The target is a WD40 repeat domain-containing protein from Streptomyces, possibly a single domain of it: MAIAEGLNVTMYDTDGVAQWATAPLPTAATDIACAQGGRLLAVALAGHVRCFMPTRREPVAIHIYGGAPDALTLSVDGRWAVCSTHLHSTLLWETHRTAAQPVECEGTSGRHAPAFSESGHRLAVPAERHLSLWAIGPRRPTRLAALPVCASALAWRPADGDILATAGSDHTVRLWRADTQGGRSGYSSLAAWHLTTPATSLAWTGRQLLAVTERGGRVTLLDINPDATRAPRGAGRAD

The starting design was a 73-residue minibinder: MKPYMSALLDEIDGKIYITGDVFDSDGKILAKIRNEGKILFALITSPDISAKELFDLLKMAFPDYEINPTPES

The predicted pose of the binder on its target:
Amino acid sequence: MAIAEGLNVTMYDTDGVAQWATAPLPTAATDIACAQGGRLLAVALAGHVRCFMPTRREPVAIHIYGGAPDALTLSVDGRWAVCSTHLHSTLLWETHRTAAQPVECEGTSGRHAPAFSESGHRLAVPAERHLSLWAIGPRRPTRLAALPVCASALAWRPADGDILATAGSDHTVRLWRADTQGGRSGYSSLAAWHLTTPATSLAWTGRQLLAVTERGGRVTLLDINPDATRAPRGAGRAD
Amino acid sequence: MKPYMSALLDEIDGKIYITGDVFDSDGKILAKIRNEGKILFALITSPDISAKELFDLLKMAFPDYEINPTPES
Repeated sequence: MAIAEGLNVTMYDTDGVAQWATAPLPTAATDIACAQGGRLLAVALAGHVRCFMPTRREPVAIHIYGGAPDALTLSVDGRWAVCSTHLHSTLLWETHRTAAQPVECEGTSGRHAPAFSESGHRLAVPAERHLSLWAIGPRRPTRLAALPVCASALAWRPADGDILATAGSDHTVRLWRADTQGGRSGYSSLAAWHLTTPATSLAWTGRQLLAVTERGGRVTLLDINPDATRAPRGAGRAD
Repeated sequence: MKPYMSALLDEIDGKIYITGDVFDSDGKILAKIRNEGKILFALITSPDISAKELFDLLKMAFPDYEINPTPES
């Protein structure tokens, strides 16, 4: 777990013991993200992002992409970073590469963090009126789809990101499946549950259980059938 | 119109080696950067970036380095 304390960022293990820390930052961190099991740390500062590894206190990479980062997320393997701002496009870039123009993911960014699938091959980017889905591979990332949901919470199913769970402003939790048929963008709705209050978080436990936390602390576990043709246990209505 | 930068900092035998590019939002390279010790050199490759813009950007990213306004050779 990484914690910003004044002008330093310190990595702690699960027992709360400090493992390593950055050299003093030139300004206070505005956001932090970790990858590679804590072996890569990205720190957003006023105007730029610094990347660190435990091998030394100095940065391993520095990136400036024209704005103050507001949300910073790393892929699990640390190869990709995405940064959202209130004022400008959400930008996506490779963490270990120079001379690579960042990808602009939509012209407006939402207030909610983008989410990588565990494999790193999918990225969901909330926007003001939709959710933008992206494919990430050895080539330049490409946009797969725009889902008509104002998502406040996202969760990709482990490990390959075949199913995305979204919580929307319409008080609905939805599941979306990648459409693997060639030439068509990207996802179809599998199931929906209408909630009495908005979900505040979504989390998968394995590939079959989706935990839904509502405002007020209520937690519901949805048992998602792997055969996709049946409604999940505890489900509301289907689309 | 603000320039972008991306830089990597490698450590070999206790010394830091910086490789970086300064570019515009269209991906056009405006300058290339490298260091010798604590001196950061910048080779301007386009008239579209001023020395002041480049200095300000590099000083923000590398406050502990001396920015050399003269490119190598």

The site centred on the target strand from Val60 to Ile64, flanked by Arg56 and Tyr65, with the loop from His96 to Pro102 alongside. The binder's first strand paired with that strand through the backbones of Met5, Ala7 and Leu9. Its second strand met the loop, and its first helix brought Leu57, Met60 and Ala61 up to the target around Gly47, Arg50 and Ile64. All structures and binding effects described here were computed, and none was measured.

The first variant, L8P with D26N, ranked far worse and gave no reliable pose. Binder Leu8 had rested against target His96 and Thr98, whereas binder Asp26 only grazed target Gln101. Proline lacks a backbone NH and fits poorly within a strand, so it is the likelier culprit.

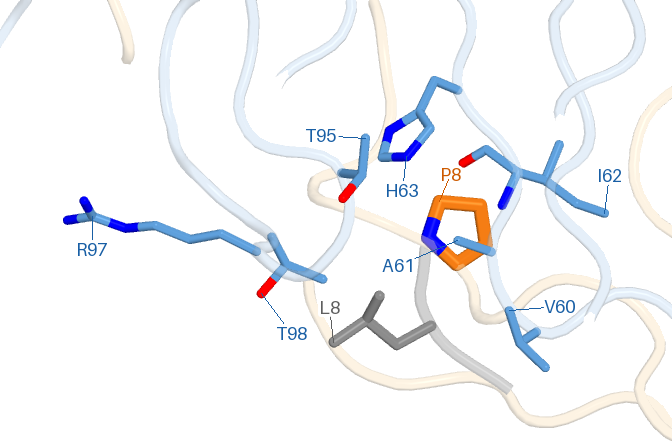
L8P overlaid on the earlier pose near target Ile62, Arg97 and Thr98, with the old side chain gray, the new one orange and target residues blue. In every panel, a dashed line is a polar contact in that particular model; a bond that most other predictions lack is treated as absent in the text.

With L8K and I16K, predicted binding was much weaker, and again no convincing complex emerged. Binder Leu8 had packed on the target loop and binder Ile16 on target Arg56. Replacing both with lysine probably cost hydrophobic packing while bringing positive charge toward an arginine-rich surface.

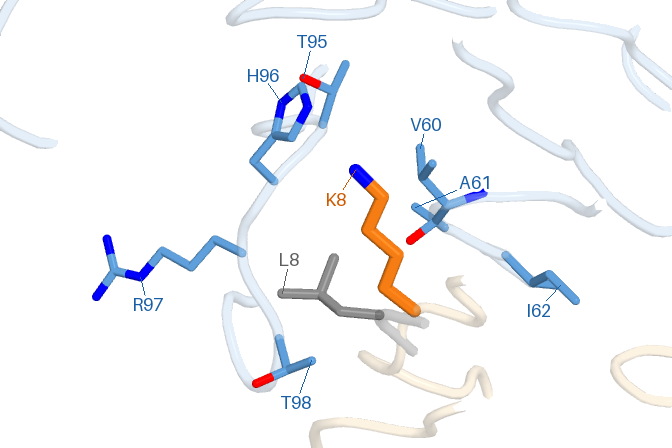
L8K overlaid on the earlier pose near target His96, Arg97 and Thr98.

Combining D10E, D21N and S73N improved the modelled interface, and this variant became the current lead. Binder Asp21 had hydrogen bonded to target Thr98 and the Ala99 backbone; Asn21 bonded to the Thr98 backbone instead. An amide can donate as well as accept hydrogen bonds, which may suit this loop. Binder residue 10 still just brushed target Arg56, and residue 73 stayed clear. Binder Met5 gained packing on target His63, but binder Glu11 lost its salt bridge to Arg56, so the contacts single out no edit.

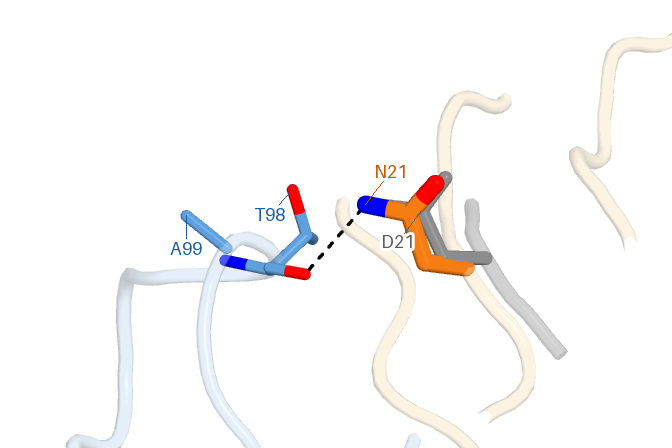
D21N beside target Thr98 and Ala99.

A51K and E72L, added next, ranked better still and were carried forward. Neither binder position, in the first helix and the tail respectively, made steady target contact before or after. Binder Ser6 gained contacts with target Ala99 and Ala100, and binder Asn21 moved its hydrogen bond to the Ala99 backbone, but the contacts do not reveal how the edits helped.

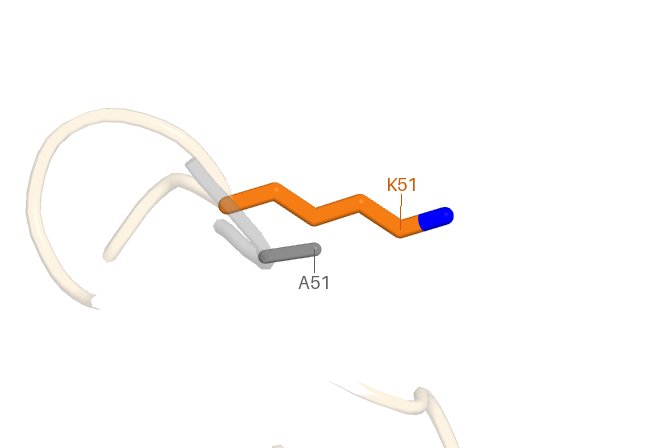
A51K, with no target residue close enough to draw.

The modelled interface deteriorated sharply with S6L and M60Y, leaving no trustworthy pose. Binder Ser6 had hydrogen bonded to target His63 and the Ala100 backbone, which a leucine side chain cannot do. Binder Met60 had lain against target Gly47 and Ile64, where a rigid aromatic ring may fit less easily.

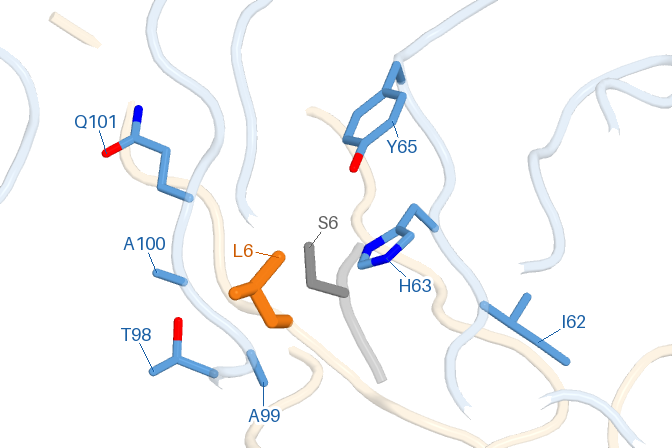
S6L overlaid on the earlier pose near target His63, Ala99 and Ala100.

Y4Q with L9Y ranked far below the current lead. Binder Gln4 still packed on target Tyr65 and Pro102, but exchanged the tyrosine's hydrogen bond to target Glu104 for one to Gln101. Binder Tyr9 stayed paired with target Val60, yet lost the leucine's packing on target Ala61 and its backbone bond to Arg56. Either end of the strand may have suffered.

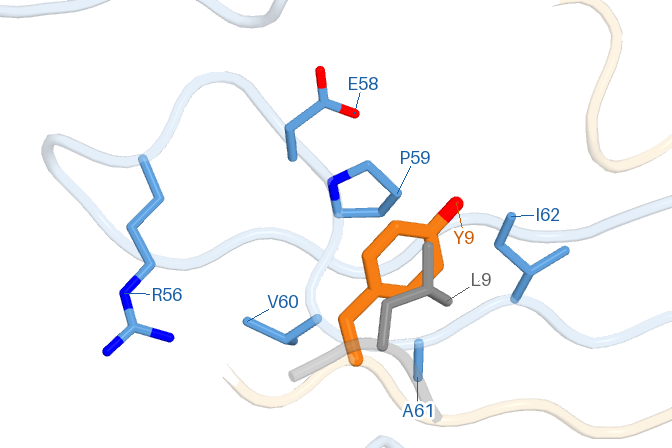
L9Y beside target Arg56, Pro59, Val60, Ala61 and Ile62.

For M5L and A61R, predicted binding was greatly reduced and the pose became uncertain. Binder Met5 had stretched across target Ile62, His63 and Ile64, and a branched leucine may follow that surface less well. Binder Ala61 had sat against target His48 and Ile64, its backbone bonded to Arg50, so arginine there plausibly added both crowding and charge repulsion.

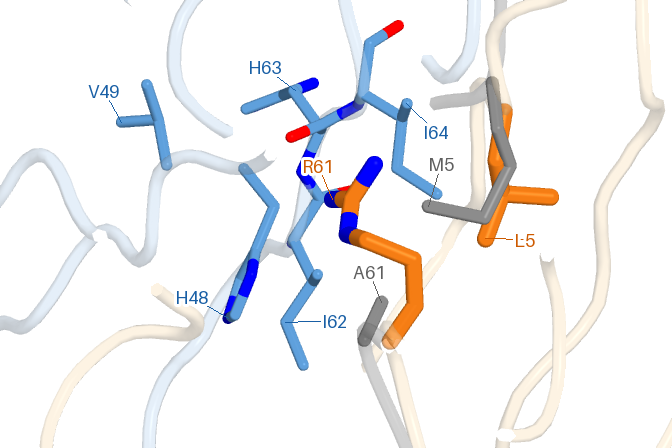
M5L and A61R overlaid on the earlier pose near target His48, Ile62, His63 and Ile64.

K2R with K15E left predicted binding essentially unchanged, and neither edit was kept. Binder Arg2 touched target Gly66 just as the lysine had, while binder position 15, on the second strand, had no steady target contact with either charge.

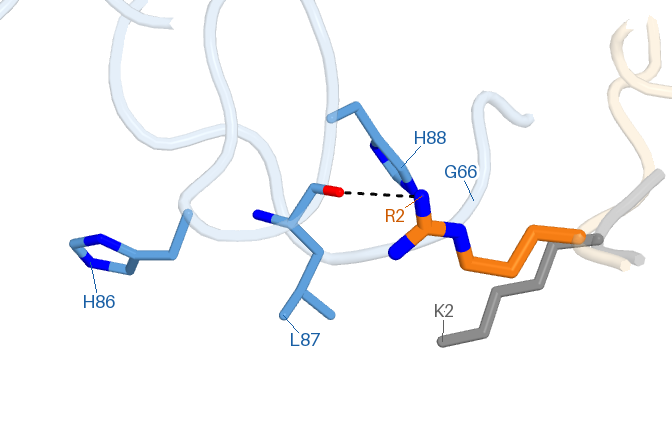
K2R near target Gly66 and His88.

When K2R was paired with F41N, predicted binding was stronger, and both edits entered the current lead. This time binder Arg2 also packed on target His88 and formed a salt bridge with Glu104, a natural partner for its guanidinium group. Binder position 41, on the fourth strand, stayed away from the target. Since K2R had brought no gain alongside K15E, the arginine cannot take sole credit; F41N may have acted through the binder's own fold.

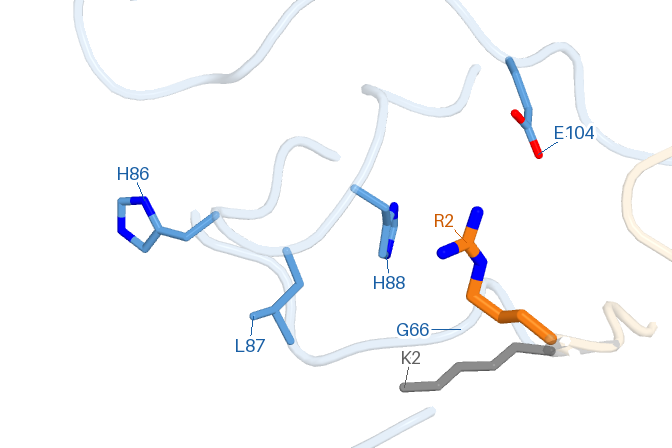
K2R near target Gly66, His88 and Glu104.

A61V and P71K together ranked far worse. Binder Val61 kept the alanine's contacts and added target Ile62, while binder position 71 remained out of contact. Elsewhere, binder Ser6 and Asn21 lost their hold on target Ala99, and binder Pro63 left target Pro26. The extra bulk at 61 may have nudged the binder out of place, consistent with the earlier arginine result.

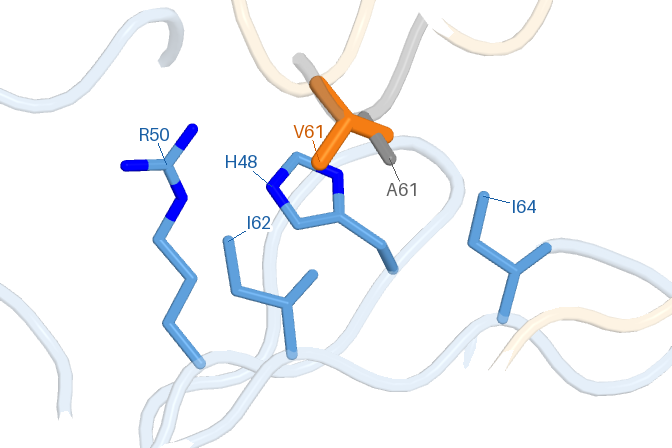
A61V among target His48, Arg50, Ile62 and Ile64.

Predicted binding fell steeply with Y4R, A7V and E10K. Binder Arg4 made a salt bridge with target Glu104 but gave up the tyrosine's packing on Leu91. Binder Val7 added packing on target Ile62, and Lys10 only skimmed Arg56. Meanwhile, binder Met5 lost target Ile62 and His63, suggesting that the new contacts came at the expense of the strand's original fit.

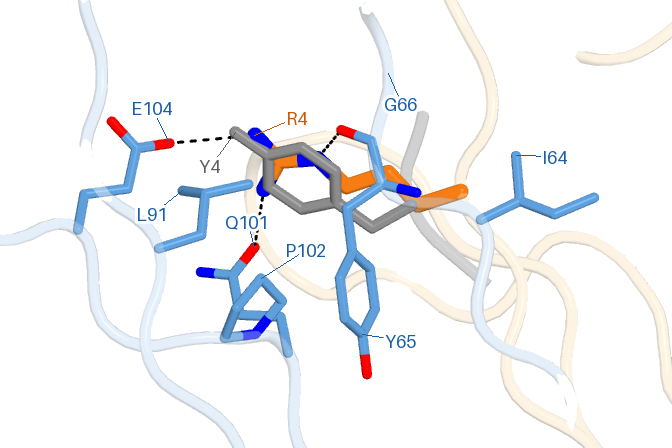
Y4R near target Tyr65, Leu91, Pro102 and Glu104.

The variant carrying A7L and A61I also ranked far worse, with no dependable pose. Binder Ala7 had paired with target Ile62 through its backbone, and binder Ala61 had nestled against target His48 and Ile64. Both positions probably have little room for a larger side chain.

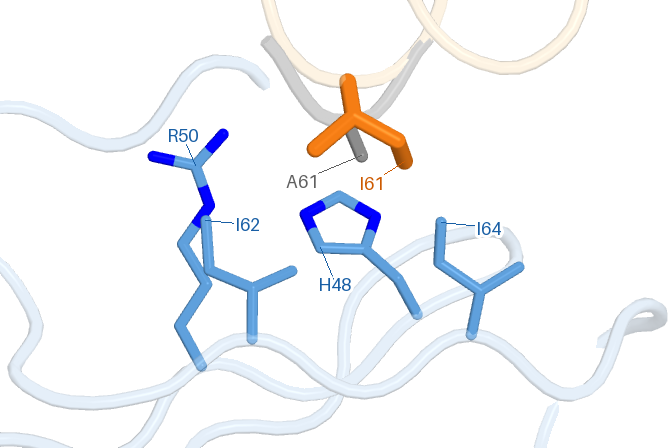
A61I among target His48, Arg50, Ile62 and Ile64.

M5N, L9W and I16K made predicted binding much weaker, and the complex could not be placed reliably. Asparagine at binder position 5 offers little to the target isoleucines that methionine had covered, and tryptophan is far bulkier than the Leu9 that fitted along target Pro59 to Ile62. Binder Ile16 had only marginal contact with target Arg56 by then, although lysine could still have been repelled.

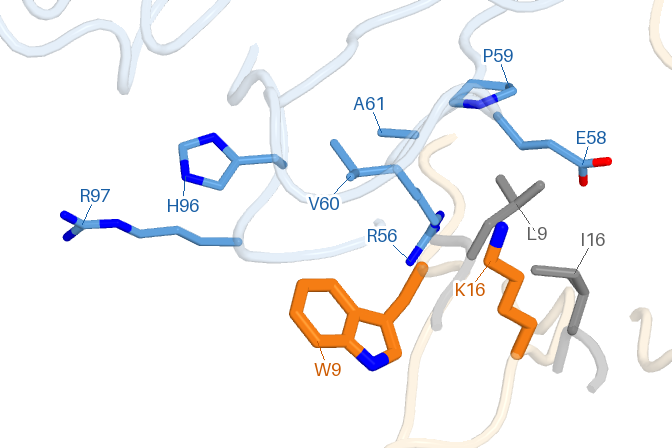
L9W and I16K overlaid on the earlier pose near target Arg56, Pro59, Val60 and Ala61.

With G27A and L57N, the modelled interface deteriorated. Binder Gly27 had made a backbone hydrogen bond to target Gln101, whereas alanine merely packed against it. Binder Leu57 had packed on target Ile64, which the polar asparagine scarcely reached. Either loss could account for the decline.

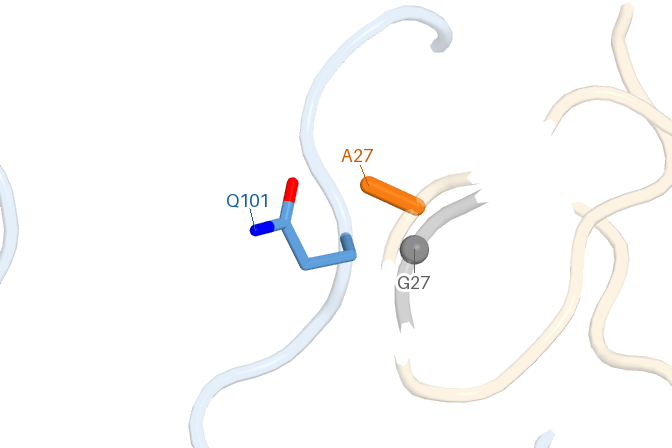
G27A beside target Gln101.

M5I, F23E and A61I together greatly reduced predicted binding and yielded no credible pose. The edits put β-branched side chains at binder positions 5 and 61, both next to target Ile64, and replaced the binder ring that lay on target Ala100 and Gln101 with a charge. Crowding around Ile64 is a plausible cause, though the effects cannot be separated.

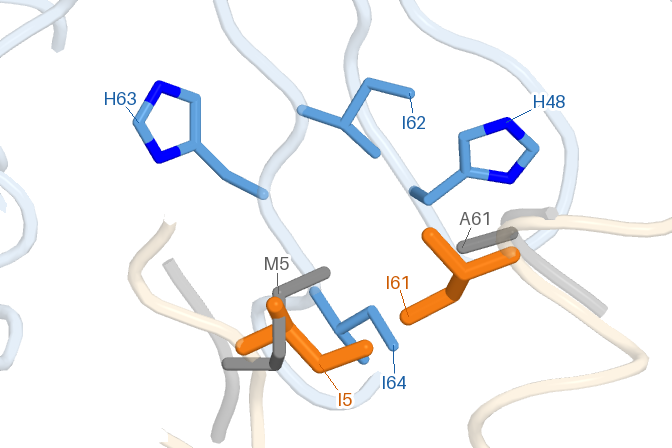
A61I and M5I overlaid on the earlier pose near target His48, Ile62, His63 and Ile64.

S6T with F23E ranked worse. Binder Thr6 kept the hydrogen bond to target His63, but packed on His63, Arg97 and Thr98 in place of Ala99. Binder Glu23 made only glancing contact with the loop on which phenylalanine had rested, so lost packing may explain the drop. A pose survived, which suggests F23E alone had not abolished the previous one.

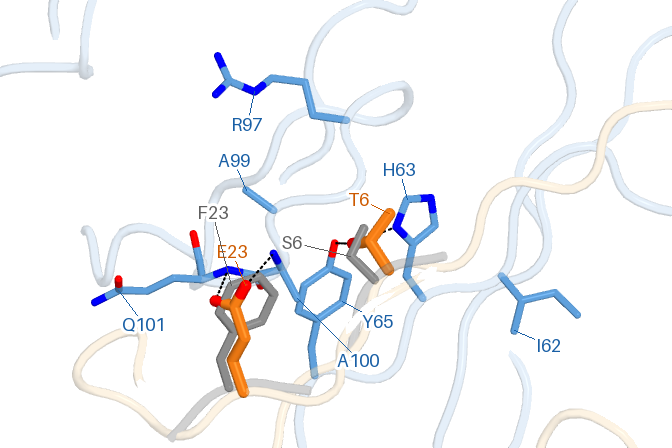
S6T and F23E near target His63, Arg97, Ala99, Ala100 and Gln101.

Predicted binding was far weaker with Y4L and S6Y. Binder Leu4 preserved packing on target Tyr65, Leu91 and Pro102 but could not hydrogen bond to Glu104. Binder Tyr6 packed on target His63, Trp93 and Thr98 without the serine's bond to His63. Binder Asn21 and Phe23 also lost loop contacts, as though the larger ring had pushed the second strand away.

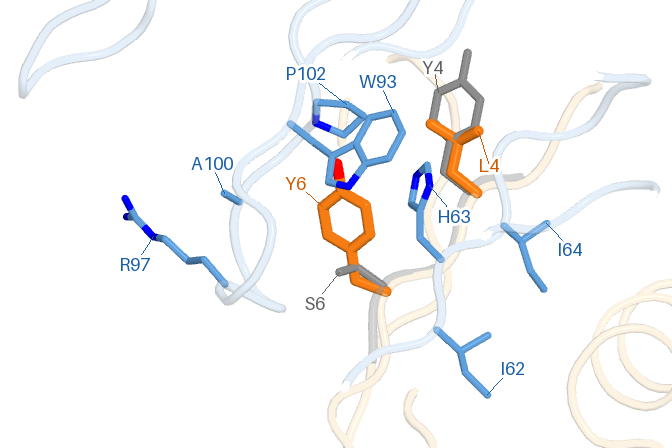
S6Y and Y4L near target His63, Trp93, Ala100 and Pro102.

Y4H, L9W and T19R caused a large deterioration in the modelled interface. Binder His4 lost target Tyr65 and Glu104. Binder Trp9 reached target Glu58 but, like Tyr9 earlier, lost target Ala61 and the backbone bond to Arg56, suggesting that aromatic rings sit badly here. Binder position 19 remained peripheral, brushing target Thr98 instead of Ala99.

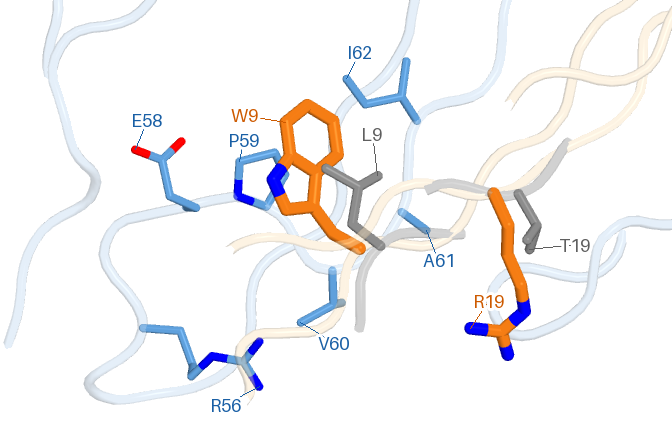
L9W and T19R, with target Arg56, Glu58, Pro59, Val60, Ala61 and Ile62 drawn.

The best design overall carried K2R, D10E, D21N, F41N, A51K, E72L and S73N. It ranked far better than the start, and its interface was predicted with confidence: MRPYMSALLEEIDGKIYITGNVFDSDGKILAKIRNEGKILNALITSPDISKKELFDLLKMAFPDYEINPTPLN

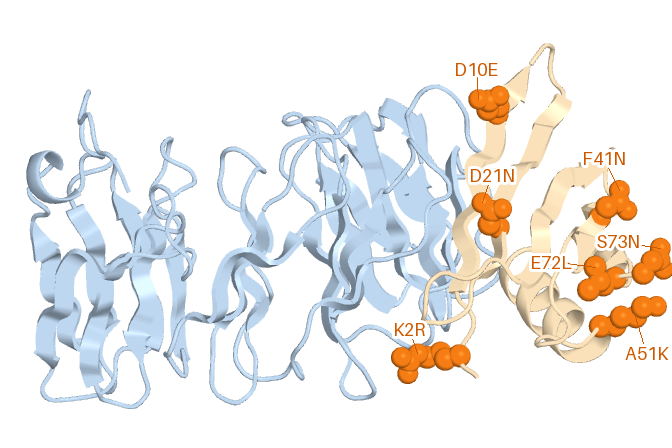
The whole final complex, with the target pale blue, the binder pale orange and side chains that differ from the start as orange spheres.

The predictions favor a binder strand paired with target Val60, Ile62 and Ile64, though every variant combined edits, so individual preferences remain inferences. Along that binder strand, they favor Tyr4 for packing on target Tyr65, Leu91 and Pro102 while bonding to Glu104, flexible Met5 across the target isoleucines, small polar Ser6 at target His63, small Ala7, and aliphatic Leu8 and Leu9. Just before it, binder Arg2 can reach target Glu104.

Against the target loop, the preferred binder offers a hydrogen-bonding Asn21, a ring at 23 and the backbone of Gly27. Its helix covers target Ile64 with hydrophobic Leu57 and Met60 and the small Ala61. The predictions argue against proline or lysine at binder position 8, aromatic rings at 9, extra bulk at 6, 7 or 61, and polar replacements for the hydrophobic contacts. The gains came from variants that left this core intact and changed its margins or positions away from the target.